The target is a MaoC-like domain-containing protein from Pseudomonas.

Target sequence: MHRQFNETDLENWARFSADRNPVHFDTDFATANGHSGRIVHGMLAMMPLKNHLANEATECDQPREIKLHLKHAIGLNQQVSYTSAPPQRLKVSSEGKTLYSGCAKPGINPDILAVAAQARKRPILERFSAQALHEQHALLQRTIDSEVHPAVYWDAILFSIYIEDNRKTALASDVQRFLAGEGISELQPYIVYQVSHTLSLIQVQWQGLDSQDFESIHYSVTGKDLIRVNNSIFGSVVFMLYHHDQPLVAVEMGLIANLLEQQT

Starting nanobody, numbered sequentially along the chain: QLQLQESGPGLVKPSETLSLTCTVSGGSVKSLFFLWGWIRQPPGKGLEWIGHIDYDEDTEYNPSLENRVTISVDTSKNQFSLKLSSVTAADTAVYYCARFRKMAPGTEHRGQGTLVTVSS

The two are predicted to dock like this:
């Protein structure tokens, strides 16, 4: 499959996710950060592959783990190819260069389940009204060319919760508190890149997830394992989605925060 | 502090397999954030990327070498390795192991390098 992403595609995803990182919209900002121009959101570019594999898992009634590594940025309007090859290798490539890669495996890594189980469950309706969830579904459906799989929709909803949490002072306070613990007292601007994404399809039959059962949907979020490497702060976030207290999907995101000014 | 140390034979006969190991200290090869790989510099020439691997064994190789190269990782020993088969004199170079950042323009972190000479 071949694809390119234009400004309208990026705007539609930003409308859904609230991800307005200027690397996607401001050419001067993108070039100042080492890119040849504006770049495509990782979540947007991964979505066609996630949707295909989620539909396949549901059709075969087979739980599956989809793990993706975002090795290089995808440029605005850059032509890319999506390939899935034995043994379950995944690639997003352009002109012979692999930009994203990964694998899809039957089954679920128990380590992710154990990590997610330690976190407190919260109602999804704490974050979104039922009407907002319907509006977000319609918006996401306009963003991709095929019918959106429920797991891909909820993966995107969980990402939007991450974005909301990271735009607010709570995450900024966590980064600054971490820097203060390292002896750095000044506020520093930073930019965050997603570098990995694991979507674990724990259940593949999604009865009761239509509009009338949002009261039964809960999520949890675990940890931001912040470590500093040179001028970057690395972290990860694990989400779990529940329906009637049963795990449905887990999401692990690997993230790098690049500090925009060198300290002395 | 991260340290990468190359090890392996400095002399390899033509048609044989060049084999190097990189030992990582001050960090873990089990990382969501990095790729582990190899670059080389033939005498009087620029740096040439050979390939890299994620700890999940997801590999990418330079197309000019992909038929002869294998990169592997051993997370239990915190090591990764290079095998380059059917070597010729053109494969004489300083070989560096390296850590590459995902999804961002950035400088790789290289080891000290080790000269490998292909000679009878």

Every structure and binding effect described here is computed, not measured.

## Variant 1: positions 57 and 102

With aspartate in place of Glu57 in CDR2 and glutamate in place of Lys102 in CDR3, the predicted complex is far weaker. In the starting binder, the backbone of Glu57 hydrogen-bonds to target Arg89, while Lys102 hydrogen-bonds to target His69 and rests against Val195.

The variant cannot be placed reliably on the target, so there are no new contacts to inspect. Reversing a charge is more drastic than shortening an acid, which makes position 102 the likelier culprit, but the two changes arrive together. The starting sequence remains the working design.

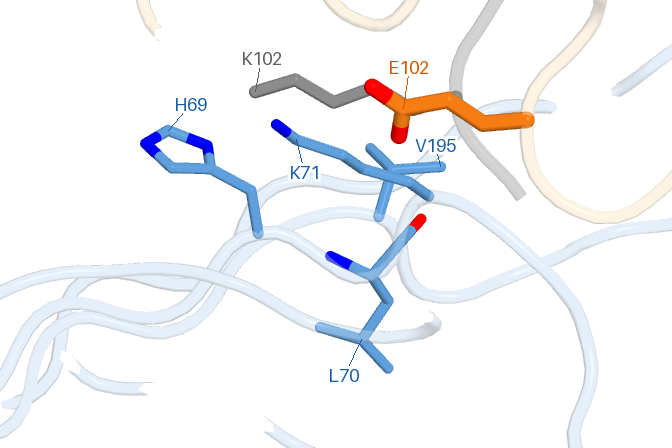
Glutamate (orange) in place of Lys102 (gray), with target His69, Leu70, Lys71 and Val195 in blue. Only one of the repeated predictions is pictured each time, with dashes for its possible hydrogen bonds; the text goes by what most predictions agree on, which may be fewer bonds.

## Variant 2: positions 32 and 101

Applied to the working design, isoleucine in place of Leu32 in CDR1 and leucine in place of Arg101 in CDR3 are predicted to favor binding. Leu32 sits against target Glu252 and Gly254, whereas isoleucine only grazes that area. Arg101 hydrogen-bonds to target Ser232 and Asn258 and touches Ile256. Leucine gives up those bonds and lies against both Phe234 and Ile256.

Elsewhere, binder Ala104 meets target Tyr193, and binder Asp56 loses its packing against target Lys67. Covering a hydrophobic patch may be worth more than hydrogen bonds that water could also supply, though neither change is tested alone. Both enter the working design.

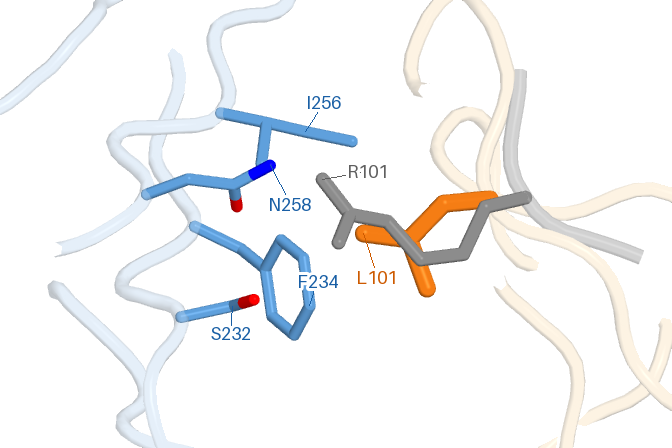
Leucine in place of Arg101, with target Ser232, Phe234, Ile256 and Asn258.

## Variant 3: position 101

With histidine in place of Leu101, predicted binding goes down sharply. Leucine's contacts with target Phe234 and Ile256 give way to a complex with no dependable arrangement.

This is a single change, so position 101 clearly matters in the model. A rigid, polar ring probably suits the hydrophobic patch poorly, whereas even the earlier arginine offers a flexible hydrocarbon stem. Leu101 stays.

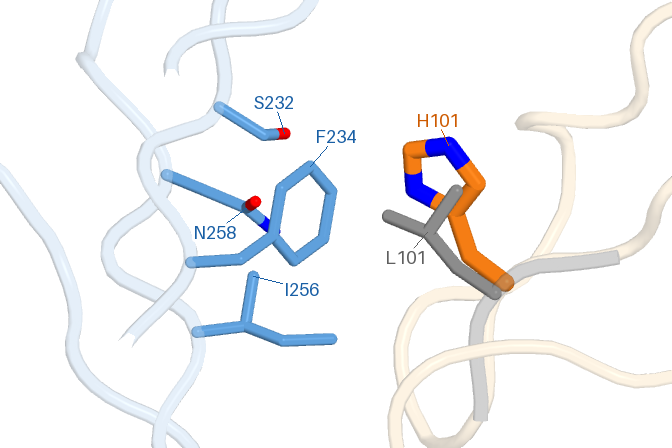
Histidine in place of Leu101, with target Ser232, Phe234, Ile256 and Asn258.

## Variant 4: positions 54 and 60

When CDR2 carries asparagine in place of Asp54 and glutamine in place of Glu60, the modelled complex is much weaker. In the working design, Asp54 hydrogen-bonds to target His69 and Glu60 to target His72. The variant's position on the target is uncertain.

Each amide keeps roughly the shape of its acid but removes the charge. Because CDR2 faces several lysines and an arginine, the result suggests that negative charge matters at one or both positions. Neither change is kept.

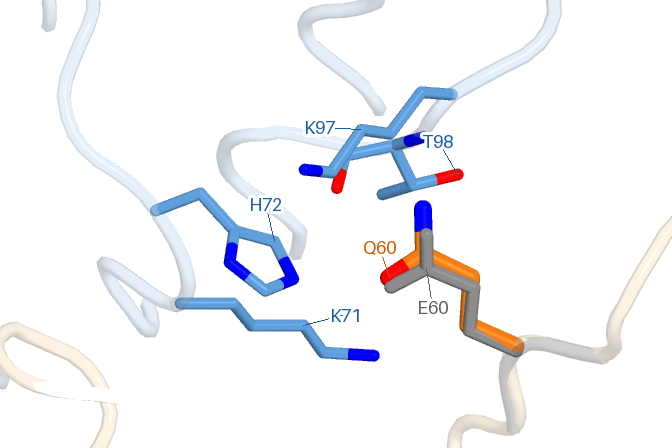
Glutamine in place of Glu60, overlaid on the earlier design's pose, with target Lys71, His72, Lys97 and Thr98.

## Variant 5: positions 59 and 103

Tyrosine in place of Thr59 in CDR2 and histidine in place of Met103 in CDR3 strongly disfavor binding in the prediction. Thr59 only brushes target Lys71. Met103, however, nestles among target Leu70, His72, Ala73, Tyr193 and Val195, and its backbone hydrogen-bonds to that of Lys71.

No trustworthy arrangement emerges for the variant. Histidine may be unable to follow the contours that flexible methionine fits, although the added bulk at position 59 could also interfere. The working design is unchanged.

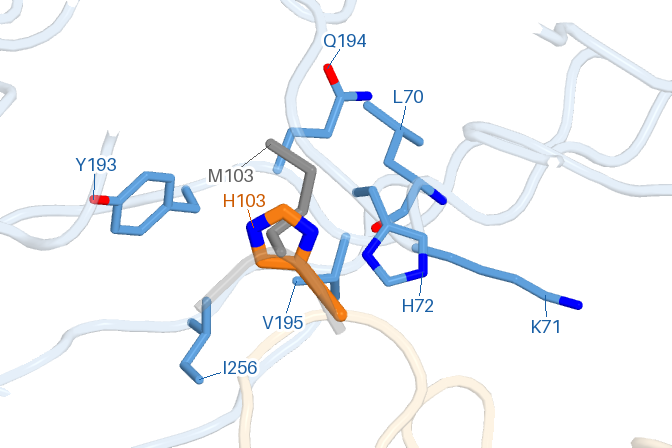
Histidine in place of Met103, with target residues including Leu70, His72, Tyr193 and Val195.

## Variant 6: positions 32 and 102

Expected binding falls steeply with tyrosine in place of Ile32 and aspartate in place of Lys102. Ile32 makes only glancing contacts, while Lys102 engages target His69 and Val195. The new residues' contacts cannot be read with confidence.

Again an acid at position 102 accompanies a large loss, plausibly because it cannot reproduce lysine's reach and hydrogen-bond donation. Crowding by the tyrosine is also possible. Both changes are set aside.

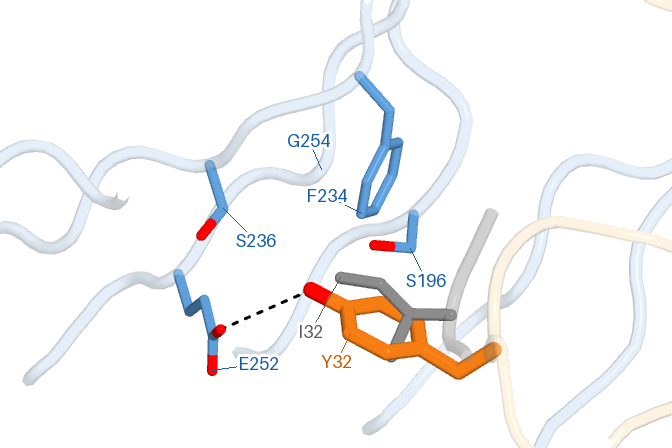
Tyrosine in place of Ile32, with target Ser196, Phe234, Ser236, Glu252 and Gly254.

## Variant 7: positions 33 and 103

With serine in place of Phe33 in CDR1 and tyrosine in place of Met103, the computed complex is far weaker. Phe33 covers a broad, mostly nonpolar stretch of target strands, including Val195, Phe234, Gly254 and Ile256, and Met103 occupies the neighboring site.

The variant has no well-defined binding mode. Serine probably leaves the first surface uncovered, while tyrosine may be too bulky for the second. Either could account for the loss, and the working design keeps Phe33 and Met103.

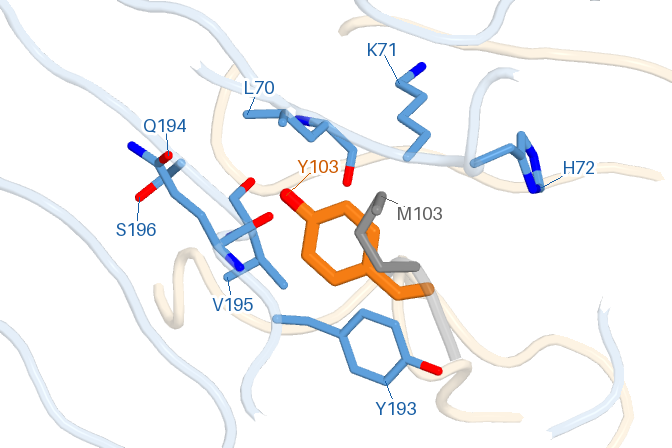
Tyrosine in place of Met103, overlaid on the earlier design's pose, with target residues including Leu70, His72, Tyr193 and Val195.

## Variant 8: positions 56 and 101

Applied together, tyrosine in place of Asp56 in CDR2 and asparagine in place of Leu101 heavily disfavor predicted binding. Asp56 forms a salt bridge with target Lys67 and a hydrogen bond with His69, while Leu101 covers target Phe234 and Ile256.

The model gives no reliable placement for this variant. Tyrosine cannot supply the salt bridge, and short, polar asparagine seems a poor partner for a hydrophobic patch, so both may contribute. Neither is carried forward.

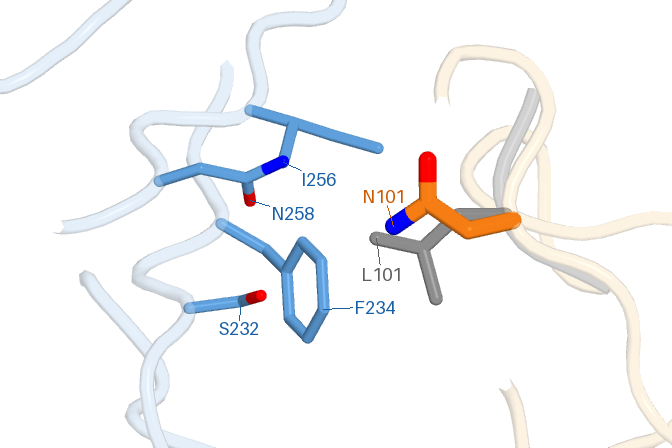
Asparagine in place of Leu101, overlaid on the earlier design's pose, with target Ser232, Phe234, Ile256 and Asn258.

## Variant 9: position 104

With isoleucine in place of Ala104 in CDR3, predicted binding goes up. Alanine touches only target Tyr193, whereas isoleucine keeps that contact and reaches Ile256. Binder Glu60 also gains a hydrogen bond to the backbone of target Thr98, while binder Phe33 loses contact with target Leu255.

The larger side chain appears to extend the hydrophobic surface that the binder already presents through Leu101 and Met103. Ile104 joins the working design.

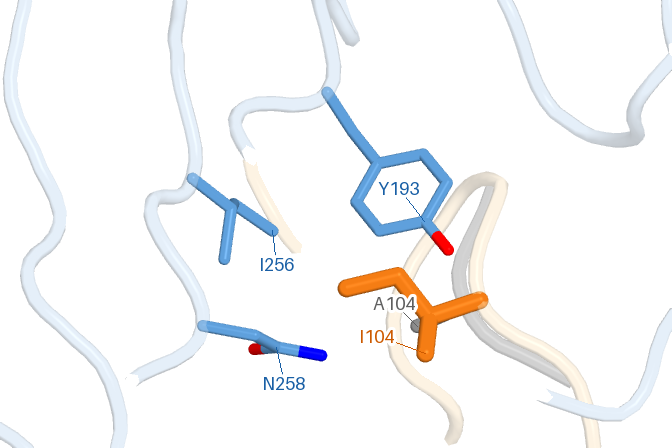
Isoleucine in place of Ala104, with target Tyr193, Ile256 and Asn258.

## Variant 10: position 105

When glutamine is introduced in place of Pro105 in CDR3, the predicted complex is much weaker. Proline lies against Gly34 and His35 in a target loop, but glutamine makes no lasting contact.

Proline also restricts its own backbone, so the change may cost both a direct contact and some of the loop shape that positions its neighbors. Pro105 is retained.

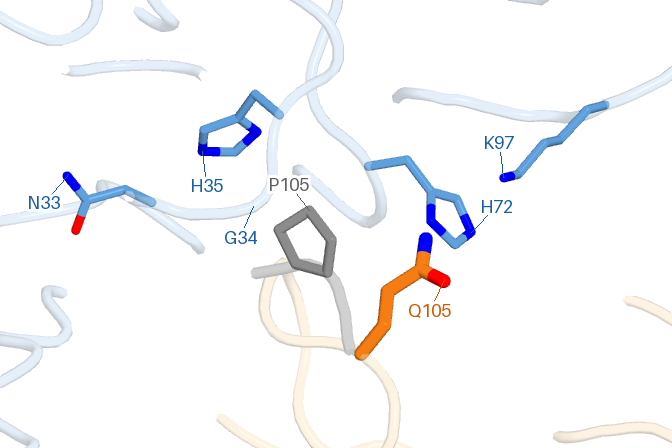
Glutamine in place of Pro105, with target Asn33, Gly34, His35, His72 and Lys97.

## Variant 11: position 102

Applied to the working design, tyrosine in place of Lys102 is predicted to disfavor binding strongly. Tyrosine touches the same target residues, His69, Lys71 and Val195, but lacks lysine's hydrogen bond to His69. Binder Glu60 also loses its hydrogen bond and packing with target Thr98.

Occupying the site therefore seems insufficient. Together with the two acidic replacements, this points to a preference for a flexible, positively charged hydrogen-bond donor. Lys102 stays.

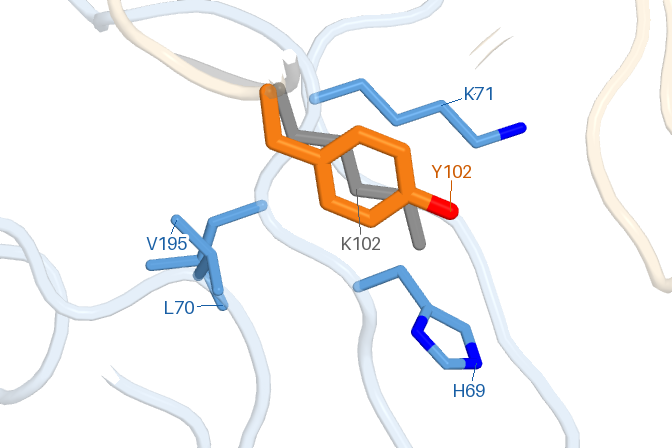
Tyrosine in place of Lys102, with target His69, Leu70, Lys71 and Val195.

## Variant 12: positions 55 and 60

Computed binding rises with asparagine in place of Tyr55 and aspartate in place of Glu60, both in CDR2. Tyr55 hydrogen-bonds to target Lys67, whereas asparagine only skims His69. Glu60 lies against target Lys97 and Thr98 and bonds to the latter's backbone, while the shorter aspartate hydrogen-bonds to Thr98 and preserves the charge.

The gains appear elsewhere in the loop. Binder His52 hydrogen-bonds to target His72, binder Asp56 settles against target His69, and binder Asp58 forms a salt bridge with target Lys91. Smaller side chains may let CDR2 seat better, though their separate contributions are unknown. Both are carried forward.

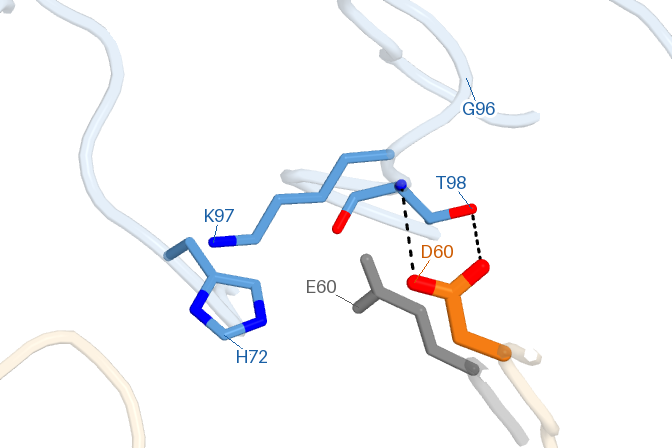
Aspartate in place of Glu60, with target His72, Gly96, Lys97 and Thr98.

## Variant 13: position 100

With glutamate in place of Phe100 in CDR3, the modelled complex is tighter. Phenylalanine has no consistent target contact, and glutamate only just reaches target His72. Binder His52 shifts its hydrogen bond from target His72 to Lys71, binder framework residue Pro63 meets target Gly96, and binder Asp58 loses its salt bridge to target Lys91.

These contacts do not clearly explain the gain, although extra negative charge may suit the basic surface nearby. Glu100 enters the working design.

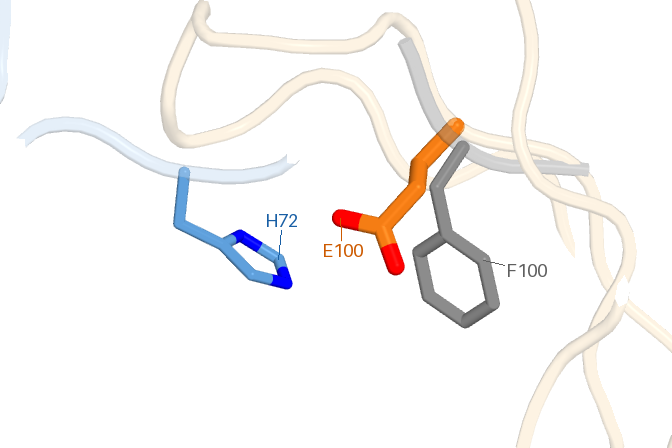
Glutamate in place of Phe100, with target His72.

## Variant 14: positions 54 and 101

Tyrosine in place of Asp54 and isoleucine in place of Leu101 together disfavor predicted binding. Asp54 rests against target His69, while tyrosine meets Lys71 instead. Isoleucine keeps leucine's contact with target Phe234 but misses Ile256. The binder also loses the His52 hydrogen bond to target Lys71, the Asp56 salt bridge to target Lys67 and the Pro63 contact with target Gly96.

A bulky, uncharged ring may unsettle CDR2, and isoleucine's different branching may fit less well at position 101. Neither change is kept.

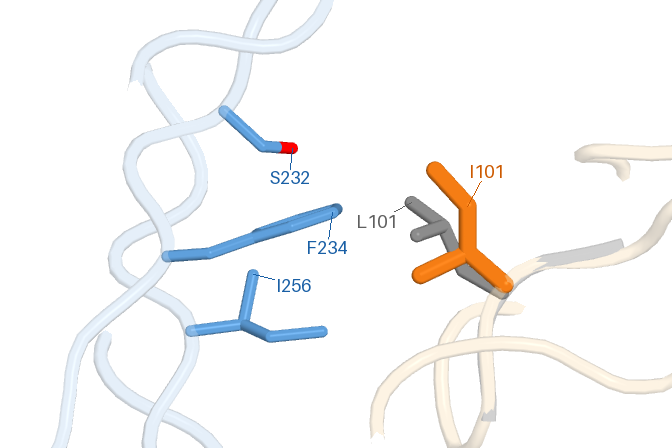
Isoleucine in place of Leu101, with target Ser232, Phe234 and Ile256.

## The resulting design

Variant 13 is the best overall and is predicted to bind far better than the start. It differs by Ile32, Asn55, Asp60, Glu100, Leu101 and Ile104.

Final sequence: QLQLQESGPGLVKPSETLSLTCTVSGGSVKSIFFLWGWIRQPPGKGLEWIGHIDNDEDTDYNPSLENRVTISVDTSKNQFSLKLSSVTAADTAVYYCARELKMIPGTEHRGQGTLVTVSS

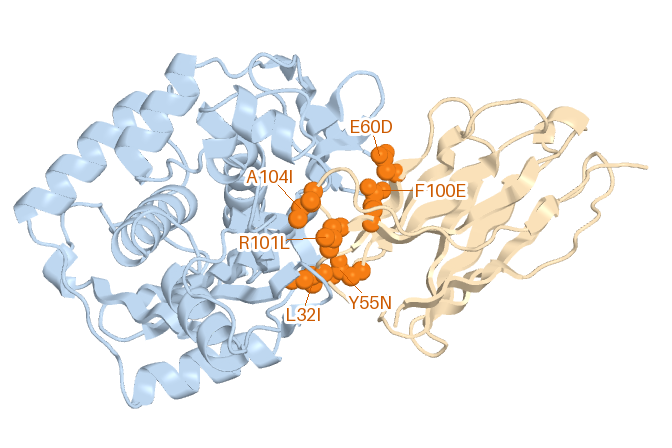
The whole final complex, with the target pale blue, the binder pale orange and side chains that differ from the start as orange spheres.

## What the target wants

The predictions favor hydrophobic coverage of target Tyr193, Val195, Phe234 and Ile256. The binder supplies it through aromatic Phe33 and Phe34, flexible Met103, and aliphatic Leu101 and Ile104. Beside these, the models prefer lysine at binder position 102 to bond with target His69, and proline at 105 against target Gly34 and His35. Single changes support the choices at 101, 102, 104 and 105, while the case for 33 and 103 rests on contacts and paired changes, and that for 34 on contacts alone.

They also favor a compact, acidic CDR2. In the final model, binder Asp54 lies against target His69, and binder Asp56, Asp58 and Asp60 between them form salt bridges with target Lys67, Lys71, Arg89, Lys91 and Lys105. Glutamate is preferred over phenylalanine at binder position 100 despite little direct contact.

The predictions argue most directly against histidine at 101, tyrosine at 102 and glutamine at 105. With less certainty, they also disfavor an acid at 102, replacing Phe33 or Met103, and exchanging CDR2's acids for amides or aromatic rings.